Redesigning a minibinder against an archaeal UPF0175 family protein

Target sequence: MNELHVTFPKSLEITLNKSESETVSTIKEIVALHLYKNGTISLGKAGEIMGLSKQEMLHLLSIRRIPINYDVDDLESDLETLDRVLG

Starting binder: SRKRKLAAEAQTLYNVFKFAAKQGFKEAKEEIEKLEEFLRQVLSPEEAEEYFDALENGDDAKLAEMHRELAAQ

Computed backbone of the complex, before any changes:
């Protein structure tokens, strides 16, 4: 697994009024949703960044009122999963 | 059981394809039909009515709840 490591001031936890783990999750969400909304990454990639299942992603998009940005690359990936499920 | 795990994944795919279709994505119509038949085979009649009613009404909180219940079994 190839990972990027970044450092933020500890005071960010105080600013956000969140625990360390919640702060990390918030940062991942902000980055992933920004890139998803502007079309840079797929639904699946955004879920990988946030550690969310696809169903959890659909729920998140619903509560944040973000439309699904579904393209043929998403379809090809989902068709592979479909073949495994129905196989 | 393994069938119940597959039901949760099938539900997720169905939700994704239905969302995409509502936004004009047309390429998954046969897949939607196959997934619906699969879900009706593996869910009880009561579960299926609850699920498809929630989907028709856009009740995403209920859909997430049902998915968690299926995945936990």
């Amino acid at each position: 697994m190839n990972e990027l490591h970044v450092t933020f001031p500890k005071s960010l936890e105080i600013t956000l009024n969140k625990s360390e783990s919640e702060t990390v999750s918030t940062i991942k969400e902000i980055v992933a949703l920004h890139l998803y909304k502007n079309g840079t990454i797929s639904l699946g990639k955004a879920g990988e960044i946030m550690g969310l299942s696809k169903q959890e992603m659909l729920h998140l998009l619903s509560i944040r009122r973000i439309p699904i940005n579904y393209d043929v690359d998403d379809l090809e990936s989902d068709l592979e999963t479909l073949d495994r499920v129905l196989g | 059981s393994r069938k119940r795990k597959l039901a949760a994944e099938a539900q997720t795919l169905y939700n994704v394809f239905k969302f995409a279709a509502k936004q004009g994505f047309k390429e998954a119509k046969e897949e939607i039909e196959k997934l619906e038949e699969f879900l009706r085979q593996v869910l009880s009649p009561e579960e299926a009515e609850e699920y498809f009613d929630a989907l028709e009404n856009g009740d995403d909180a209920k859909l997430a709840e049902m998915h968690r219940e299926l995945a936990a079994q």

All structures and binding effects described here come from computation, not measurement.

1. In the binder's helix 4, D60 hydrogen-bonds to target S62 and H67 rests against target Q55. What happens with D60N and H67E together? The mutant ranks better and becomes the incumbent. N60 hydrogen-bonds to target Q55 and touches H59, while E67 keeps the Q55 contact and hydrogen-bonds to target S53, despite the like charge of target E56 nearby. The rearranged polar contacts may explain the gain, but neither replacement can be credited alone.

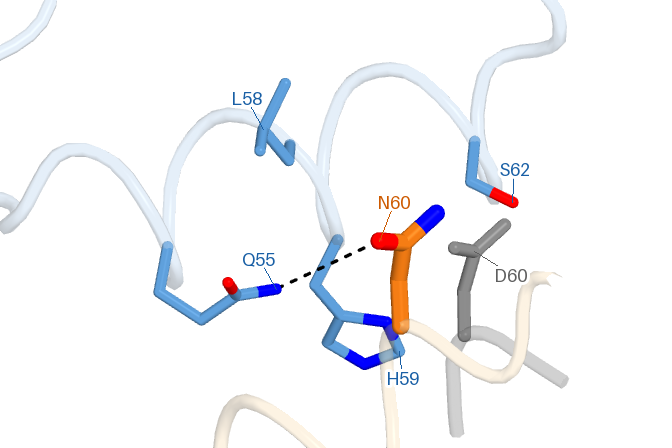
D60N beside target Q55, L58, H59 and S62, with the old side chain gray, the new one orange and target residues blue. Each close-up shows one of several predicted models, with close polar atoms joined by dashes; a bond that most other predictions lack is treated as absent in the text.

2. Can E67P stand in for the glutamate that touches target S53 and Q55? It ranks far worse, with no reliable model of the complex. Proline cannot make the side-chain hydrogen bond and, probably more importantly, tends to break a helix.

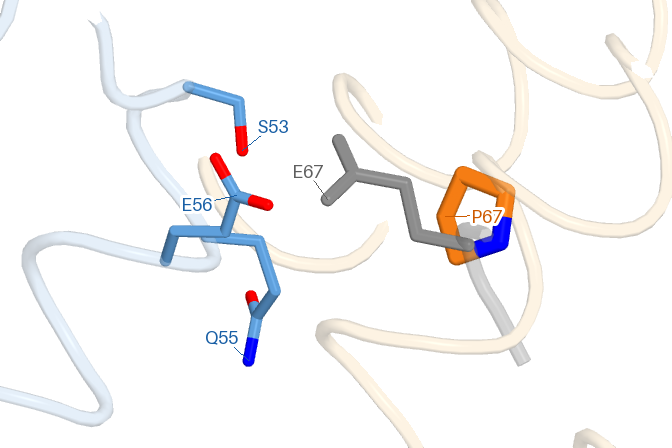
E67P with target S53, Q55 and E56.

3. In binder helix 1, A10 grazes target V85, while V16 and A20 lie against target Y70. How do A10F, V16H and A20V fare together? They are predicted to be very harmful, leaving the binder's placement uncertain. All three add bulk and may crowd the interface, though the culprit cannot be singled out.

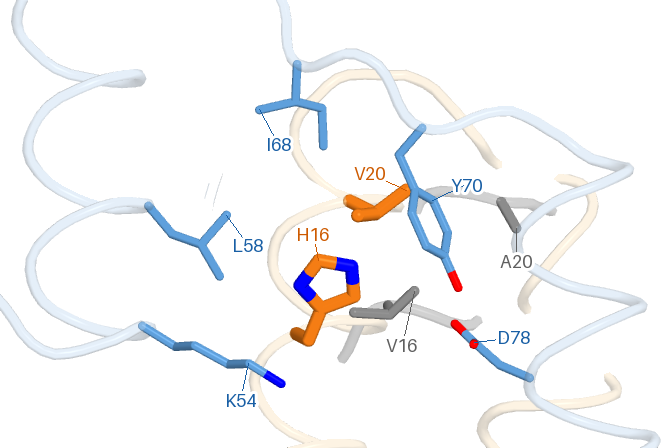
V16H and A20V with target K54, L58, I68, Y70 and D78.

4. Binder F19 sits against target I68 and Y70. What does the larger ring of F19W do? This mutant ranks worse and yields no trustworthy binding geometry. Tryptophan may be too wide for the space.

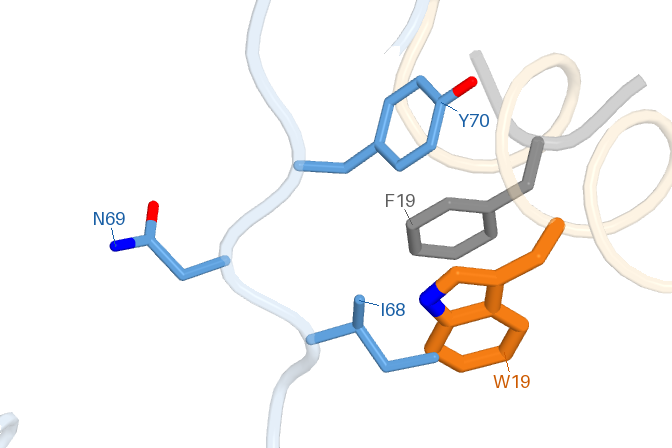
F19W with target I68, N69 and Y70.

5. What about A20S, which adds just a hydroxyl to the binder alanine touching target Y70? Small as it is, the replacement is predicted to be very harmful, and the complex cannot be modelled reliably. The spot may have little room for an extra atom, or no hydrogen-bond partner for a buried hydroxyl.

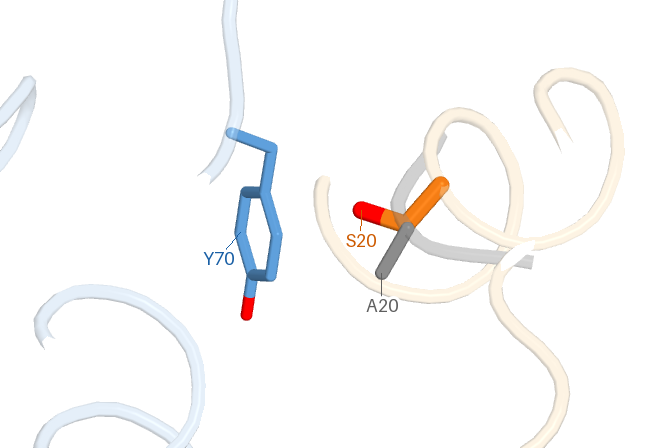
A20S near target Y70, with the mutant laid onto the earlier design's pose.

6. Binder F19 touches target I68 and Y70, and binder E67 touches S53 and Q55. What follows from shortening both with F19V and E67N? The pair is predicted to be harmless but no real help, so the incumbent stays. V19 keeps only I68 and N67 only Q55. Binder N60 loses its hydrogen bond to Q55, while binder Q23 gains one to the backbone of I68. That new bond, and the removal of a negative charge near target E56, may offset the losses.

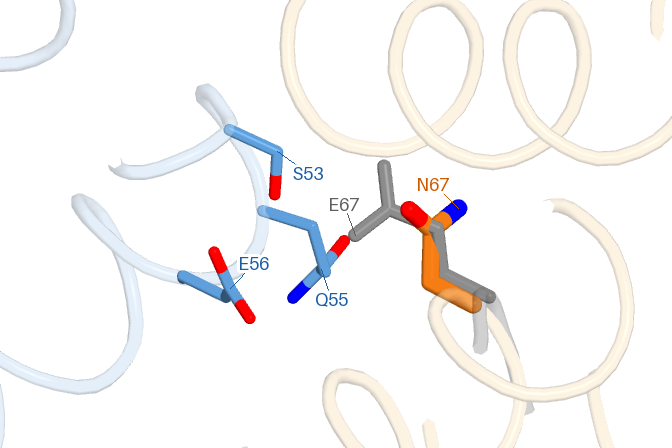
E67N with target S53, Q55 and E56.

7. From a binder loop, F25 nestles among target Y70, D71, V72 and L75. Does F25R suit this patch? It ranks far worse, and no dependable complex emerges. Although D71 is acidic, the patch is mostly hydrophobic and probably needs a nonpolar partner.

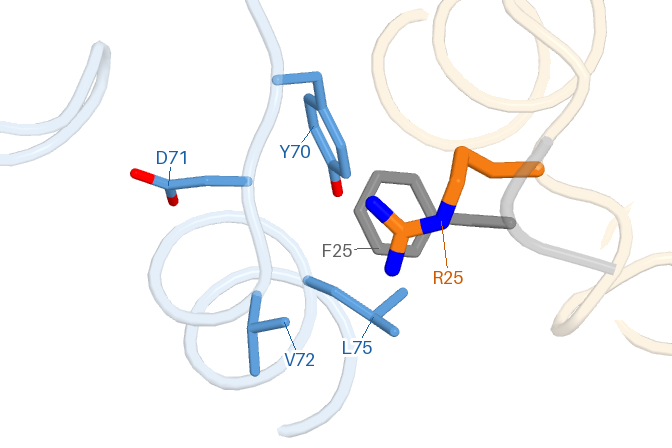
F25R with target Y70, D71, V72 and L75, the mutant laid onto the earlier design's pose.

8. Binder L13 meets target D78, T81, L82 and V85, binder N15 hydrogen-bonds to Q55, and binder A61 brushes H59. What comes of L13H, N15D and A61H? The combination is predicted to be very harmful, with no clear binding arrangement. A polar ring in place of a well-packed leucine is a plausible cause, but the other replacements could contribute.

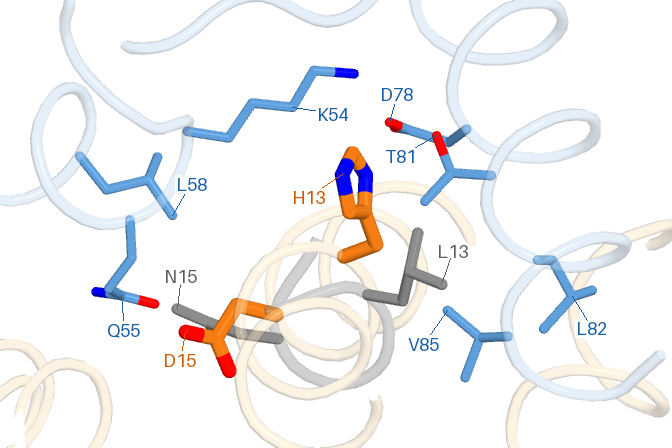
L13H and N15D with target K54, Q55, L58, D78, T81, L82 and V85, the mutant laid onto the earlier design's pose.

9. How does L13I do alone, setting leucine's isomer against the same target residues, D78, T81, L82 and V85? It ranks far worse, and the binder cannot be placed with confidence. Hydrophobicity alone is evidently insufficient. Isoleucine branches closer to the backbone, which may spoil the fit and is less favorable in a helix.

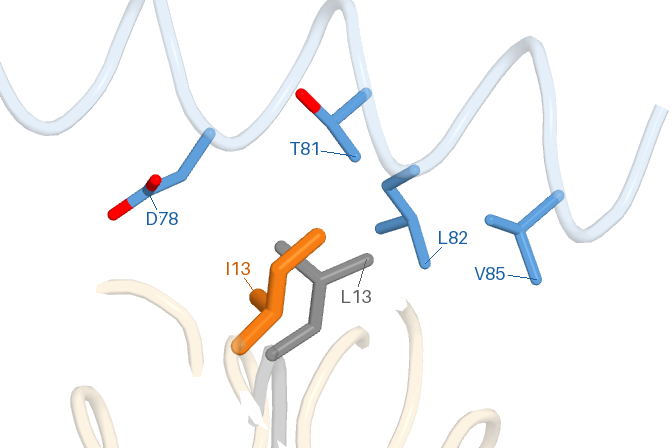
L13I with target D78, T81, L82 and V85.

10. Binder V16 leans on target Y70. What if V16R puts a long, charged side chain there? The replacement is predicted to be helpful, and the mutant takes over as incumbent. R16 keeps Y70, reaches target L43 and forms salt bridges with target D74 and D78. Its stem seems to supply packing while its tip pairs with acids beyond valine's reach, apparently outweighing repulsion from target K54.

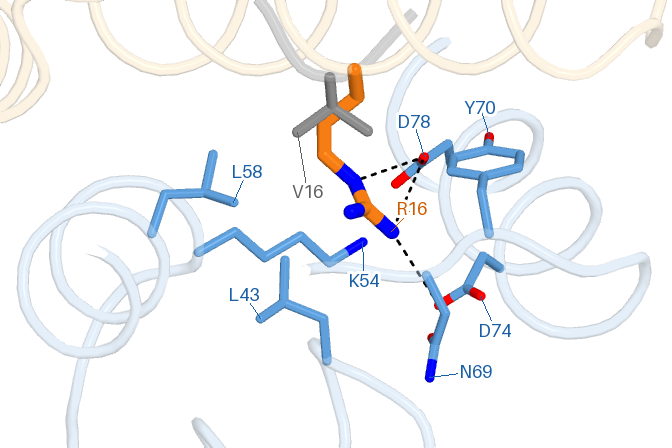
V16R with target L43, K54, L58, N69, Y70, D74 and D78.

11. Binder N60 hydrogen-bonds to target Q55 and touches L58 and H59. Is N60Y a good trade? The mutant ranks worse. Y60 lies against L58, H59 and S62, but the bond to Q55 is gone, and binder R16 loses contact with target L43. The ring's packing apparently does not make up for the compact amide it displaces.

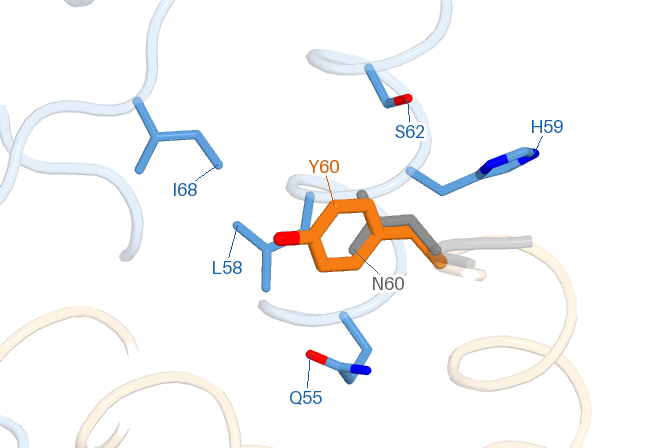
N60Y with target Q55, L58, H59, S62 and I68.

12. In helix 1, binder E9 forms a salt bridge with target R84 and touches V85. How much does E9D change, with the same charge on a shorter chain? It is predicted to be harmful. D9 loses the salt bridge and only skims V85. Aspartate seems too short, and gains elsewhere, including a salt bridge from binder R68 to target E56, do not compensate.

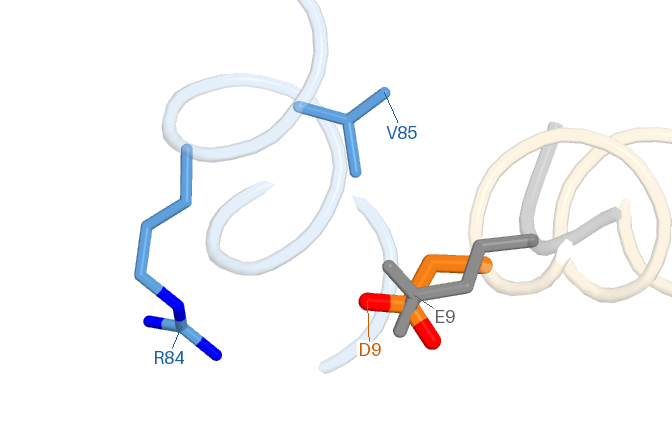
E9D with target R84 and V85.

13. Binder F17 fits against target L75, D78, L79 and L82. What is the effect of F17W? The mutant ranks far worse, without a credible model of the bound state. This leucine-rich surface probably accommodates a phenyl ring but not tryptophan's larger double ring.

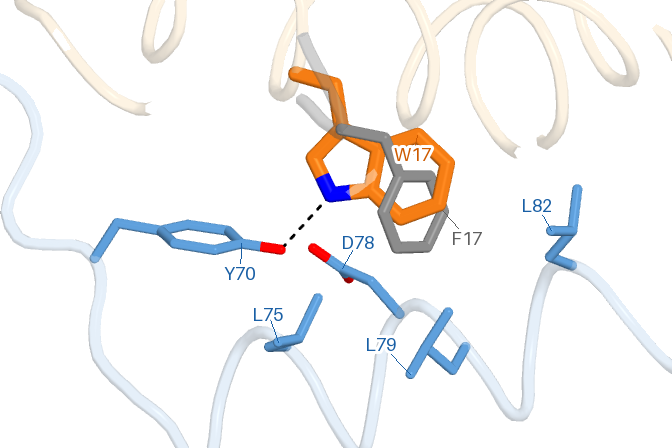
F17W with target Y70, L75, D78, L79 and L82.

14. Binder N15 and N60 both hydrogen-bond to target Q55, and binder F19 touches I68 and Y70. Where do N15Q, F19V and N60A lead? Together they are predicted to be harmful. Q15 touches Q55 and L58, V19 keeps only I68, and A60 only H59. Neither hydrogen bond to Q55 survives, which may matter, since F19V was tolerated in a mutant that kept the bond from N15. The replacements are not tested separately, however.

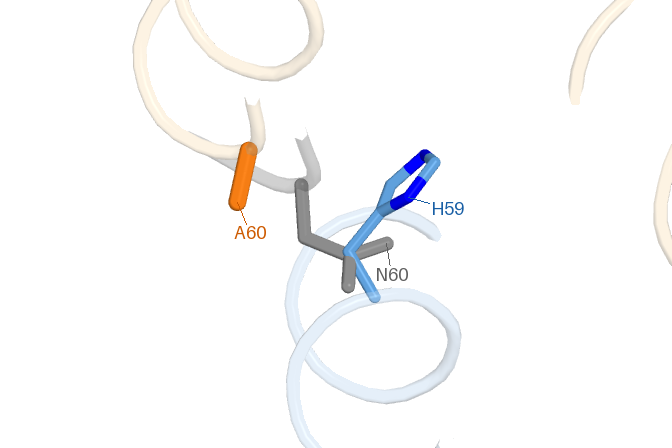
N60A near target H59, with the old binder laid onto the new pose.

15. Y51, in binder helix 3, has no lasting contact with the target. Does Y51I make a difference? The mutant ranks better and is the new incumbent. I51 has no lasting contact either, while binder K34 regains target L86 and binder R16 loses target L43. These shifts do not explain the gain, which might arise within the binder's own fold.

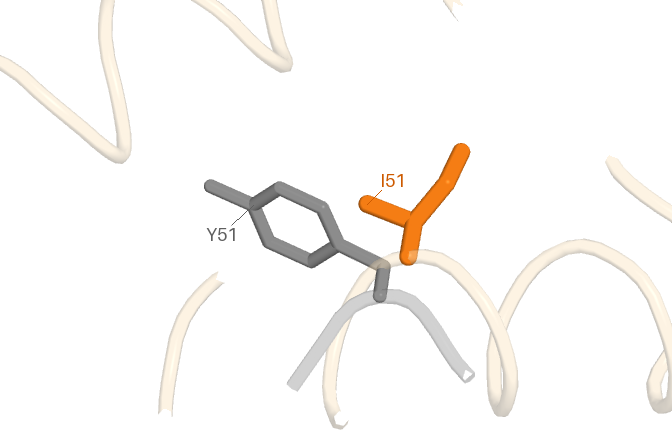
Y51I, with no target residue close enough to be drawn.

16. Binder A20 rests on target Y70, binder Q23 just grazes it, and binder A71 makes no consistent target contact. What do A20G, Q23R and A71L do together? They are predicted to be helpful, and all three pass into the incumbent. G20 has only a glancing contact with Y70, R23 hydrogen-bonds to the backbone of target I68, and L71 stays off the interface. Binder N15 and F19 now touch target L58, and R16 regains L43. Glycine may let helix 1 settle closer while arginine anchors it, but their individual contributions are unknown.

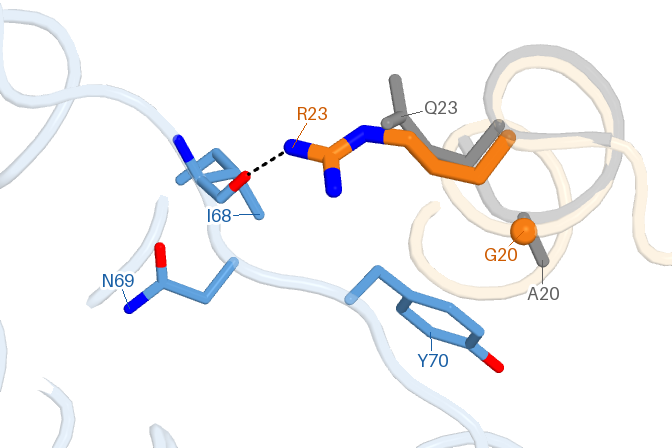
Q23R and A20G with target I68, N69 and Y70.

17. Early in helix 1, binder L6 touches target V85. What does L6K bring? The mutant ranks about the same, so the incumbent is kept. K6 makes only faint contact with target R84 and V85, and binder K34 loses target L86. The leucine's contact appears to be peripheral.

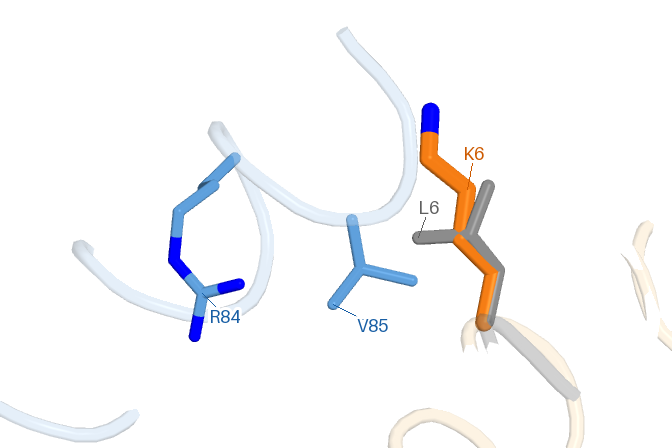
L6K with target R84 and V85.

The best design is mutant 16, which carries V16R, A20G, Q23R, Y51I, D60N, H67E and A71L. It ranks far better than the starting binder, and its interface is predicted with confidence.

Final binder: SRKRKLAAEAQTLYNRFKFGAKRGFKEAKEEIEKLEEFLRQVLSPEEAEEIFDALENGDNAKLAEMERELLAQ

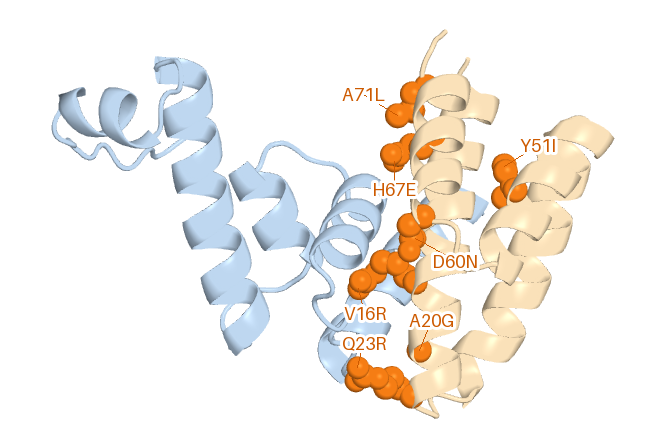
The final complex, with the target pale blue, the binder pale orange and side chains that differ from the start as orange spheres.

For this target, the predictions favor a closely fitted hydrophobic core: binder L13 against target T81 and L82, F17 against the target's leucines L75, L79 and L82, and F25 against target Y70, V72 and L75. Binder position 19, beside target I68, suits phenylalanine and can tolerate valine, while position 20, facing target Y70, appears to need alanine or glycine.

Around that core, they favor charged side chains long enough to reach their partners, with binder R16 meeting target D74 and D78, and binder E9 meeting target R84. Hydrogen bonds run from binder N15 and N60 to target Q55, from R23 to the target's I68 backbone, and from E67 to target S53, though their separate value is less certain. Away from the interface, isoleucine is preferred to tyrosine at binder position 51.

In the binder, the predictions argue against tryptophan at 17 or 19, isoleucine at 13, serine at 20, arginine at 25, aspartate at 9, tyrosine at 60 and proline at 67.